Substitutions in a minibinder against NusB

The target is transcription antitermination protein NusB from Ralstonia pickettii.

Target sequence: MTQDNSQAKAKAPAKSARRRARELALQGLYQWLLNRNDPGVVEAHLQDAQGFNKADRAHFDALLHGAIREETTLTEAFTPYLDRPVAELSPVERAALLVGAYELVHCVDIPYKVVINEAVELTKTFGGVEGYKYVNGVLDKLATQVRAVEVAARR

Starting minibinder: RRRRRRRSRRYLEFLLELFRDFFRYFQRMLEENGGGNSKRIRRHLEDFEKFFRRWMKDFLENQ

Co-folded model of the target and the binder:
């Protein structure tokens, strides 16, 4: 235990470590949606990804395994707000929606605007132009139900 | 001393698995939906291409 009077050296911002966790989780969910392999096998492929050691490990674990465990429930939560069948979503869109829905439902310490922004950024990073606007619209509507009090206060 | 061969081999194996998995998924998608809407097919392919390019960037330290 030490303290340094010259500066309070904070670790990398939790936002950056959580953003990396979300990116890795999306990559894992994408693979899983394609192949439905055991989540442990999917995670093993991610261990070599650049920045794996810089990610918020607990958040990554929660997102990947939680979204897989709760795929059906999370998908049912956002399905009413889709303009097309779930089967027509690309795996990038599905993975981003699963991450966003998981955070809206379970990560109440993360403001809903941050959850939606991060899911949009995931979709921009990994998918095409139309996808991120669609993800934004779906999660915005889901947030009005799942985070109703927070959303009303922010209007 | 160096682990370059191990990383290269693992990378190639993953790349081949990713392509195989995508095409199997794509085939199943077409079968379940009775063939494809050309816009939907194009969107899935575009997303796969972009996902693949980002994956390459994340795994390759410099390109």
């Amino acid at each position: 235990m030490t303290q340094d009077n010259s500066q309070a050296k904070a670790k990398a911002p939790a936002k950056s470590a959580r953003r990396r966790a979300r990116e890795l989780a999306l990559q894992g969910l994408y693979q899983w949606l394609l192949n439905r392999n055991d989540p442990g096998v999917v995670e093993a492929h991610l261990q070599d990804a650049q920045g794996f050691n810089k990610a918020d490990r607990a958040h990554f674990d929660a997102l990947l395994h939680g979204a897989i465990r709760e795929e059906t429930t999370l998908t049912e939560a956002f399905t009413p707000y889709l303009d097309r069948p779930v089967a027509e979503l690309s795996p990038v869109e599905r993975a981003a929606l699963l991450v966003g829905a998981y955070e809206l439902v379970h990560c109440v310490d993360i403001p809903y605007k941050v959850v939606i922004n991060e899911a949009v950024e995931l979709t921009k990073t990994f998918g095409g132009v139309e996808g991120y606007k669609y993800v934004n619209g779906v999660l915005d509507k889901l947030a009005t139900q799942v985070r109703a009090v927070e959303v009303a206060a922010r209007r | 001393r160096r682990r370059r061969r191990r990383r290269s081999r693992r990378y190639l194996e993953f790349l081949l698995e990713l392509f195989r998995d995508f095409f199997r998924y794509f085939q199943r998608m077409l079968e379940e939906n009775g063939g494809g809407n050309s816009k939907r097919i194009r969107r899935h392919l575009e997303d796969f291409e972009k996902f693949f390019r980002r994956w390459m960037k994340d795994f390759l330290e410099n390109q």

All structures and binding effects described here are computed predictions rather than experimental measurements.

The first step changes binder arginine 54 to alanine, and predicted binding is about the same. Arg54 forms a salt bridge with target Glu23 and rests against target Phe126. Alanine keeps only the Phe126 contact, so the bridge seems dispensable. The starting design remains the baseline.

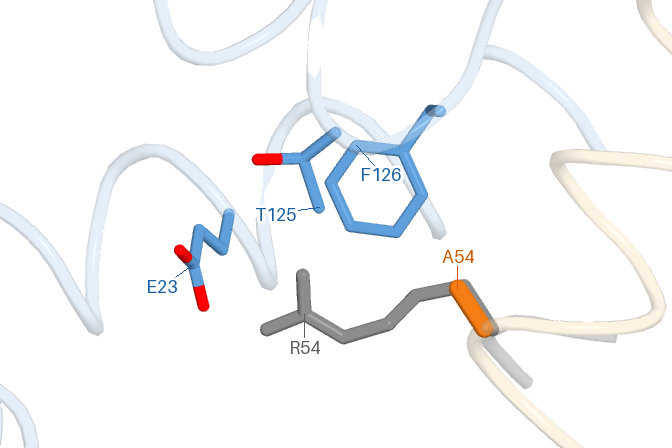
Arginine 54 to alanine near Glu23 and Phe126, with the old side chain gray, the new one orange and target residues blue. These views use one predicted model apiece and draw its polar contacts as dashes; the text follows the consensus of the predictions, so the two can differ.

Changing tyrosine 25 to phenylalanine and aspartate 58 to threonine gives a design predicted to bind more weakly. Tyr25 lies against target Leu34 and Pro91, while Asp58 grazes Gln27 and Gln50. The variant cannot be placed reliably, leaving the cause unclear, and the baseline stays.

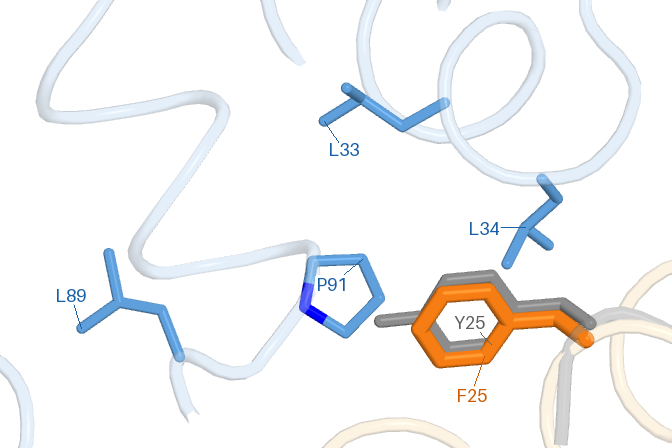
Tyrosine 25 to phenylalanine, with target Leu34 and Pro91.

With aspartate 47 to tyrosine and phenylalanine 59 to methionine, the binder is predicted to bind more weakly. Asp47 hydrogen-bonds to target Ser90 and the Gly128 backbone, and Phe59 touches Ala49. A bulky ring may not fit the aspartate's niche, but the new binding mode is uncertain. Neither substitution is kept.

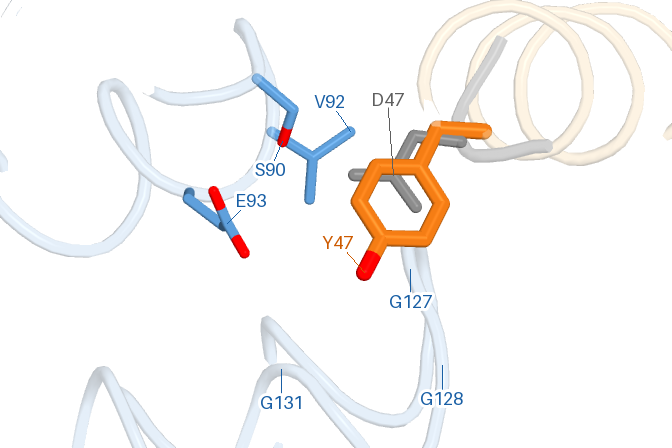
Aspartate 47 to tyrosine, with target Ser90, Val92 and Gly128.

Leucine 18 to alanine and arginine 54 to glycine together yield a design predicted to bind more weakly, so the baseline holds. No dependable complex emerges. Alanine already proved tolerable at 54, which points to glycine loosening the second helix, or to the loss of Leu18, which brushes target Leu34.

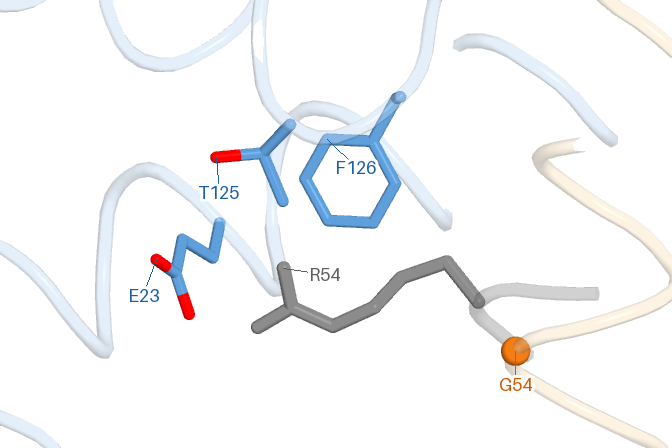
Arginine 54 to glycine, with target Glu23 and Phe126.

The next step changes leucine 18 to phenylalanine and asparagine 62 to serine, and the result is predicted to bind more tightly. Phe18 reaches target Tyr30 and Gln31, plausibly filling space that leucine left open. Ser62 meets target Gln50, whereas asparagine had no lasting partner. Either could help, and both enter the baseline.

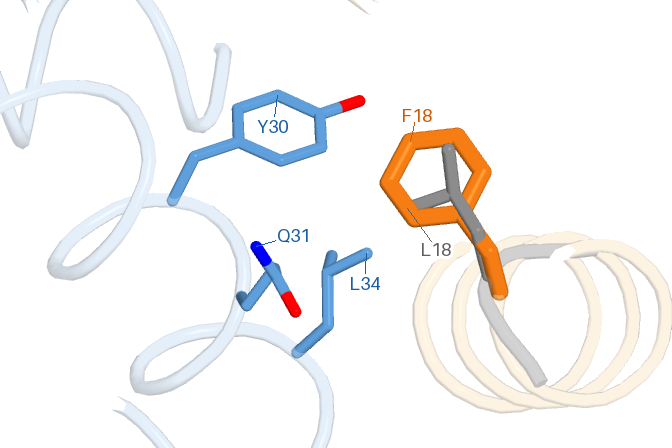
Leucine 18 to phenylalanine, with target Tyr30, Gln31 and Leu34.

A design combining aspartate 21 to asparagine, histidine 44 to isoleucine, lysine 50 to alanine and arginine 54 to alanine is predicted to bind more tightly and becomes the baseline. Asn21 stays against target Leu34 and Asn35, Ile44 against Ser90, Ala50 against Gly127, and Ala54 against Thr125 and Phe126. Their predecessors' hydrogen bonds and the Glu23 bridge disappear, but so does a likely repulsion between Arg54 and target Arg20. Binder Arg28 also gains a hydrogen bond to the target's Leu34 backbone. Compact side chains may suit the surface around Gly127, though the credit cannot be divided.

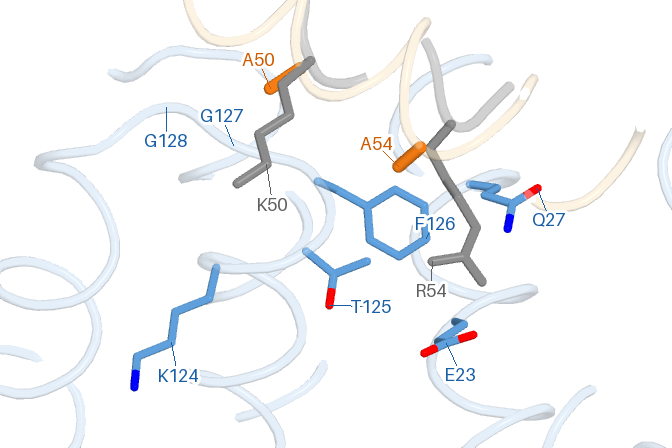
Lysine 50 to alanine and arginine 54 to alanine, with target Glu23, Phe126 and Gly127.

After arginine 10 to phenylalanine, phenylalanine 14 to tyrosine, phenylalanine 22 to methionine and alanine 54 to methionine, the design is predicted to bind far more weakly. It has no trustworthy placement and is dropped. Arg10 can no longer pair with target Asp48, and the fit of Phe14 against Gln31 and His45, Phe22 against Leu34 or Ala54 against Phe126 may also suffer.

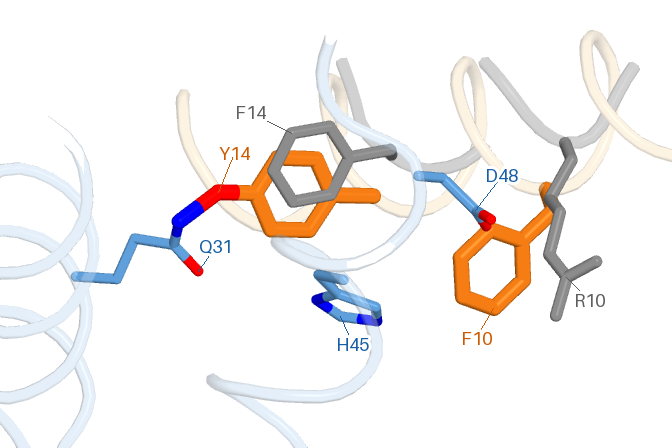
Arginine 10 to phenylalanine and phenylalanine 14 to tyrosine, with target Gln31, His45 and Asp48.

Phenylalanine 22 to histidine, arginine 40 to glutamine, arginine 43 to leucine and phenylalanine 59 to glutamate make a binder predicted to bind much more weakly. Arg40 touches target Glu88 and Arg43 bridges to Glu93, so this step removes positive charge from an acidic area. It also puts a more polar ring beside target Leu34. The complex is too uncertain to test these explanations, and the baseline stands.

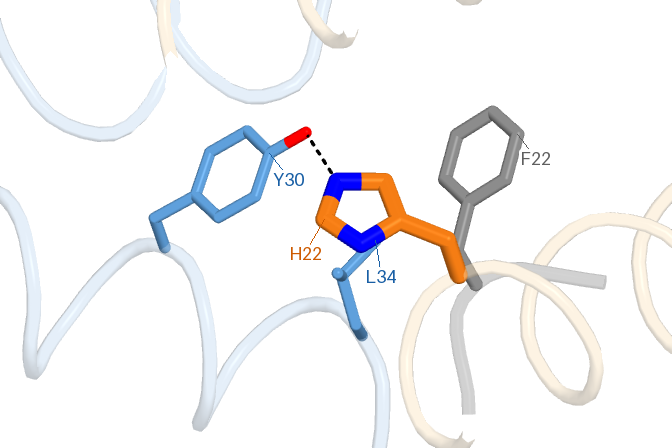
Phenylalanine 22 to histidine, with target Tyr30 and Leu34.

On its own, asparagine 21 to leucine is predicted to make the design bind more weakly. Asparagine contacts both Leu34 and Asn35 of the target, while leucine retains only Asn35. Extra hydrophobicity apparently does not help at this partly polar spot, and Asn21 stays.

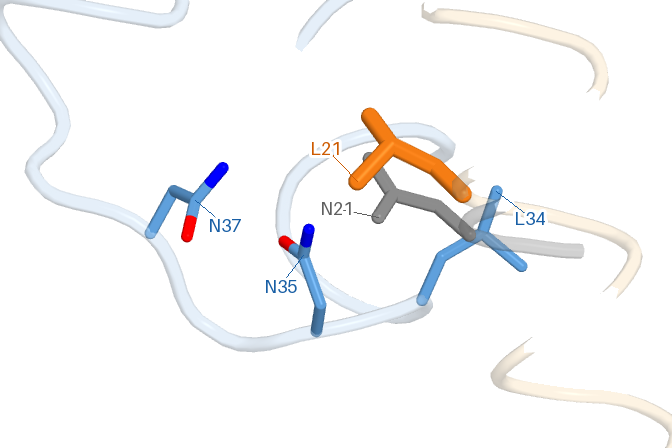
Asparagine 21 to leucine, with target Leu34, Asn35 and Asn37.

Another step brings phenylalanine 18 to asparagine, arginine 43 to glutamate, glutamate 46 to aspartate and phenylalanine 48 to methionine. The variant is predicted to bind far more weakly and is set aside, its position unresolved. Losing the ring against target Tyr30 and reversing the charge facing Glu93 are plausible causes. Binder Glu46 and Phe48 had only marginal target contacts.

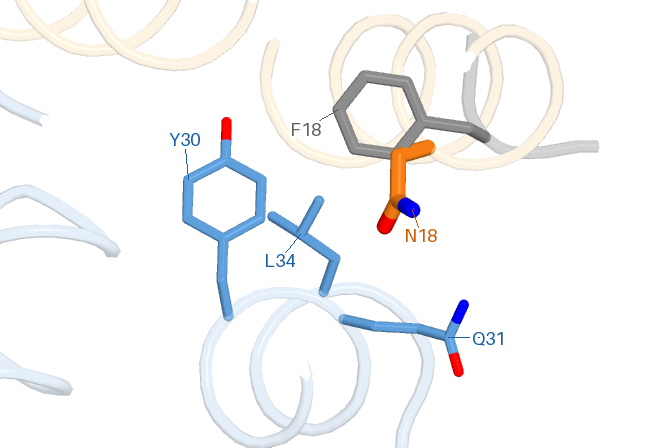
Phenylalanine 18 to asparagine, with target Tyr30, Gln31 and Leu34.

When tyrosine 25 goes to lysine and arginine 43 to lysine, the design is predicted to bind more weakly. Lys43 preserves the salt bridge to target Glu93, but Lys25 touches only Leu34 and loses Pro91. Binder Arg28 loses its hydrogen bond too. A broad ring probably covers this nonpolar patch better than a flexible, charged chain. The baseline is unchanged.

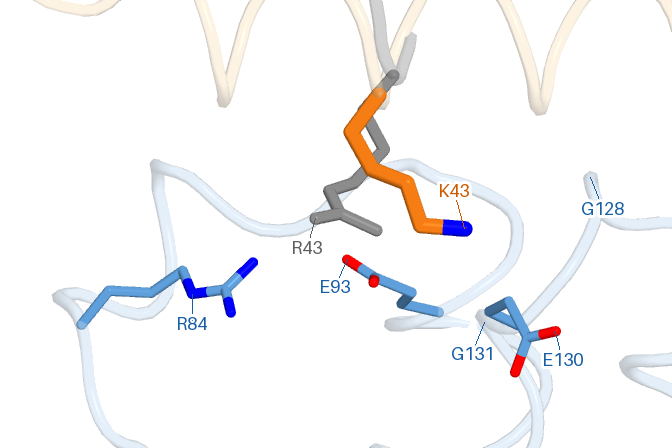
Arginine 43 to lysine, with target Arg84, Glu93 and Glu130.

The pair phenylalanine 18 to alanine and phenylalanine 48 to glutamate leaves the design predicted to bind more weakly. Ala18 only skims the target's Tyr30 and Gln31, while Glu48 gains a hydrogen bond to Tyr30. That bond seemingly cannot repay the removal of two hydrophobic rings, so both phenylalanines stay.

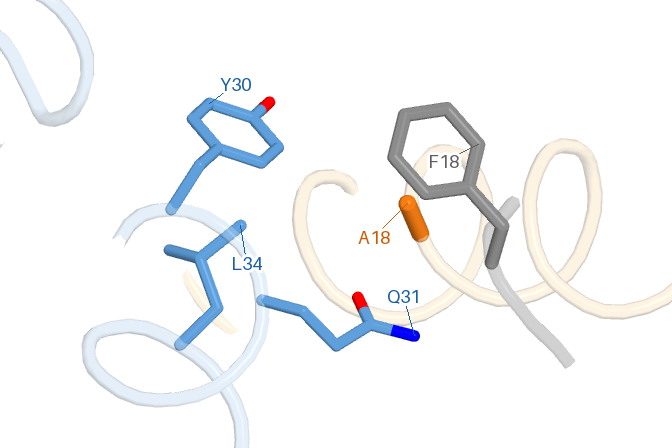
Phenylalanine 18 to alanine, with target Tyr30, Gln31 and Leu34.

With phenylalanine 22 to tryptophan, alanine 50 to leucine, phenylalanine 59 to asparagine and serine 62 to glutamine, the binder is predicted to bind much more weakly. The new residues touch target Leu34, Gly127, Ala49 and Gln50, respectively, but binder Asn21 and Arg28 lose their hold on Leu34. Added bulk may shift the helices, although the contacts hardly explain so large a drop. The baseline is retained.

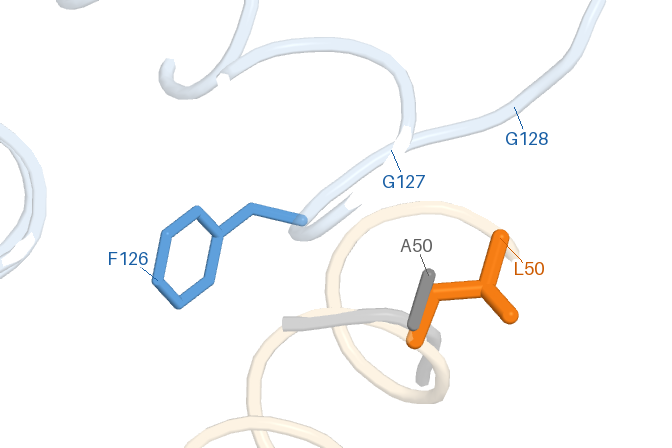
Alanine 50 to leucine, with target Phe126, Gly127 and Gly128.

Tryptophan 55 to leucine produces a design predicted to bind more tightly. Tryptophan makes only glancing contact with target Gln27, whereas leucine settles against it. On the first helix, Tyr11 and Phe14 gain contacts with target Ala49, though Phe22 slips from Leu34. The smaller side chain may let the binder seat better, and Leu55 joins the baseline.

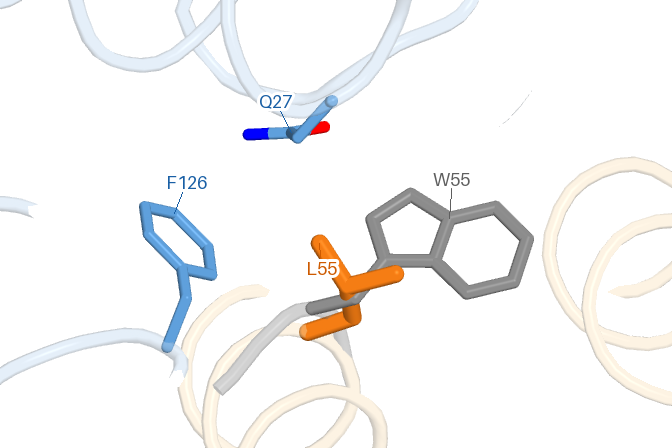
Tryptophan 55 to leucine, with target Gln27 and Phe126.

Substituting arginine 7 to lysine and phenylalanine 18 to isoleucine gives a design predicted to bind more tightly, and both are carried forward. Lys7 comes just within reach of target Asp48, where arginine had no steady partner. Ile18 keeps Gln31 but gives up Gln27 and Tyr30. Meanwhile binder Phe22 regains target Leu34, and Phe51 reaches Val92. Position 18 therefore seems to need hydrophobic bulk, but not necessarily a ring.

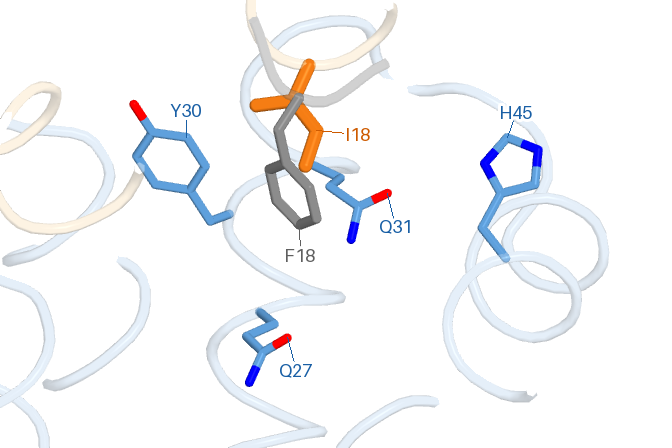
Phenylalanine 18 to isoleucine, with target Gln27, Tyr30 and Gln31.

Following tyrosine 11 to tryptophan, the design is predicted to bind about as tightly as before. The larger ring keeps target Ala49 and adds Asp48, but the extra contact brings no clear benefit. Tyr11 remains in the baseline.

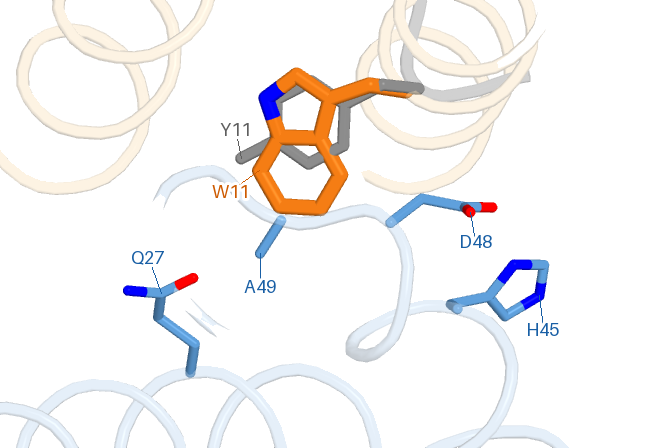
Tyrosine 11 to tryptophan, with target Asp48 and Ala49.

With methionine 29 to phenylalanine, the binder is predicted to bind more tightly, and the substitution is kept. Methionine has no persistent target contact, and phenylalanine only brushes Ala87 and Glu88. Binder Arg40 trades a hydrogen bond to the target's Ala87 backbone for a salt bridge with Glu88, despite nearing the like-charged Arg84. The benefit may thus be indirect.

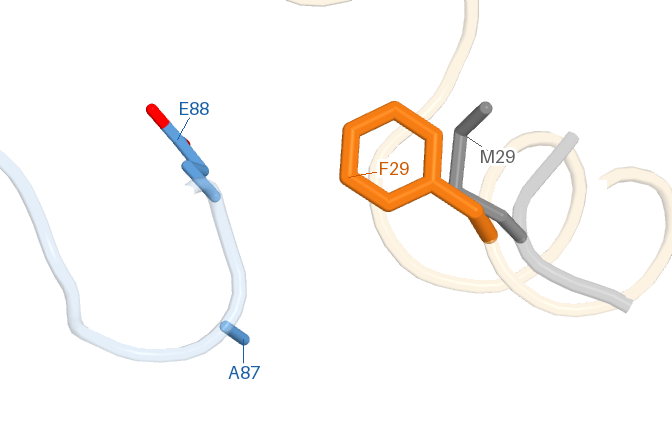
Methionine 29 to phenylalanine, with target Ala87 and Glu88.

This baseline is the best design overall, with a confidently modelled interface, and is predicted to bind far more tightly than the start. It carries Lys7, Ile18, Asn21, Phe29, Ile44, Ala50, Ala54, Leu55 and Ser62.

Final minibinder: RRRRRRKSRRYLEFLLEIFRNFFRYFQRFLEENGGGNSKRIRRILEDFEAFFRALMKDFLESQ

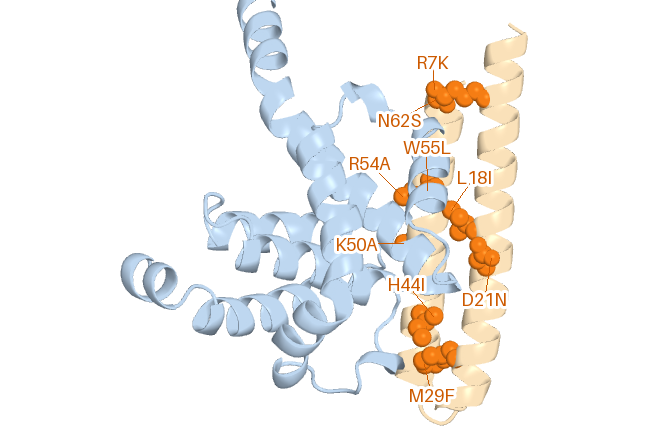
The final complex, with the target pale blue, the binder pale orange and side chains that differ from the start as orange spheres.

For this target, the predictions favor two helices with well-fitted hydrophobic side chains. On the first, Phe14 and Ile18 meet target Gln31, Phe22 and Tyr25 cover Leu34, and the polar Asn21 sits beside them. Phe29 helps from the edge. On the second, Phe51 lies among target Leu26, Gln27, Tyr30, Val92 and Phe126, and Ile44 meets Ser90 and Pro91. Leucine is favored over tryptophan at 55, and alanines suffice at 50 and 54.

The favored design also places arginines at 10, 40 and 43 opposite target Asp48, Glu88 and Glu93, while Asp47 hydrogen-bonds to Ser90 and the Gly128 backbone. The predictions argue against leucine at 21. More tentatively, since these substitutions came in groups, they discourage small or polar residues at 18, replacing Phe22, Tyr25 or Asp47, glycine at 54, and removing the positive charges that face the target's acidic residues.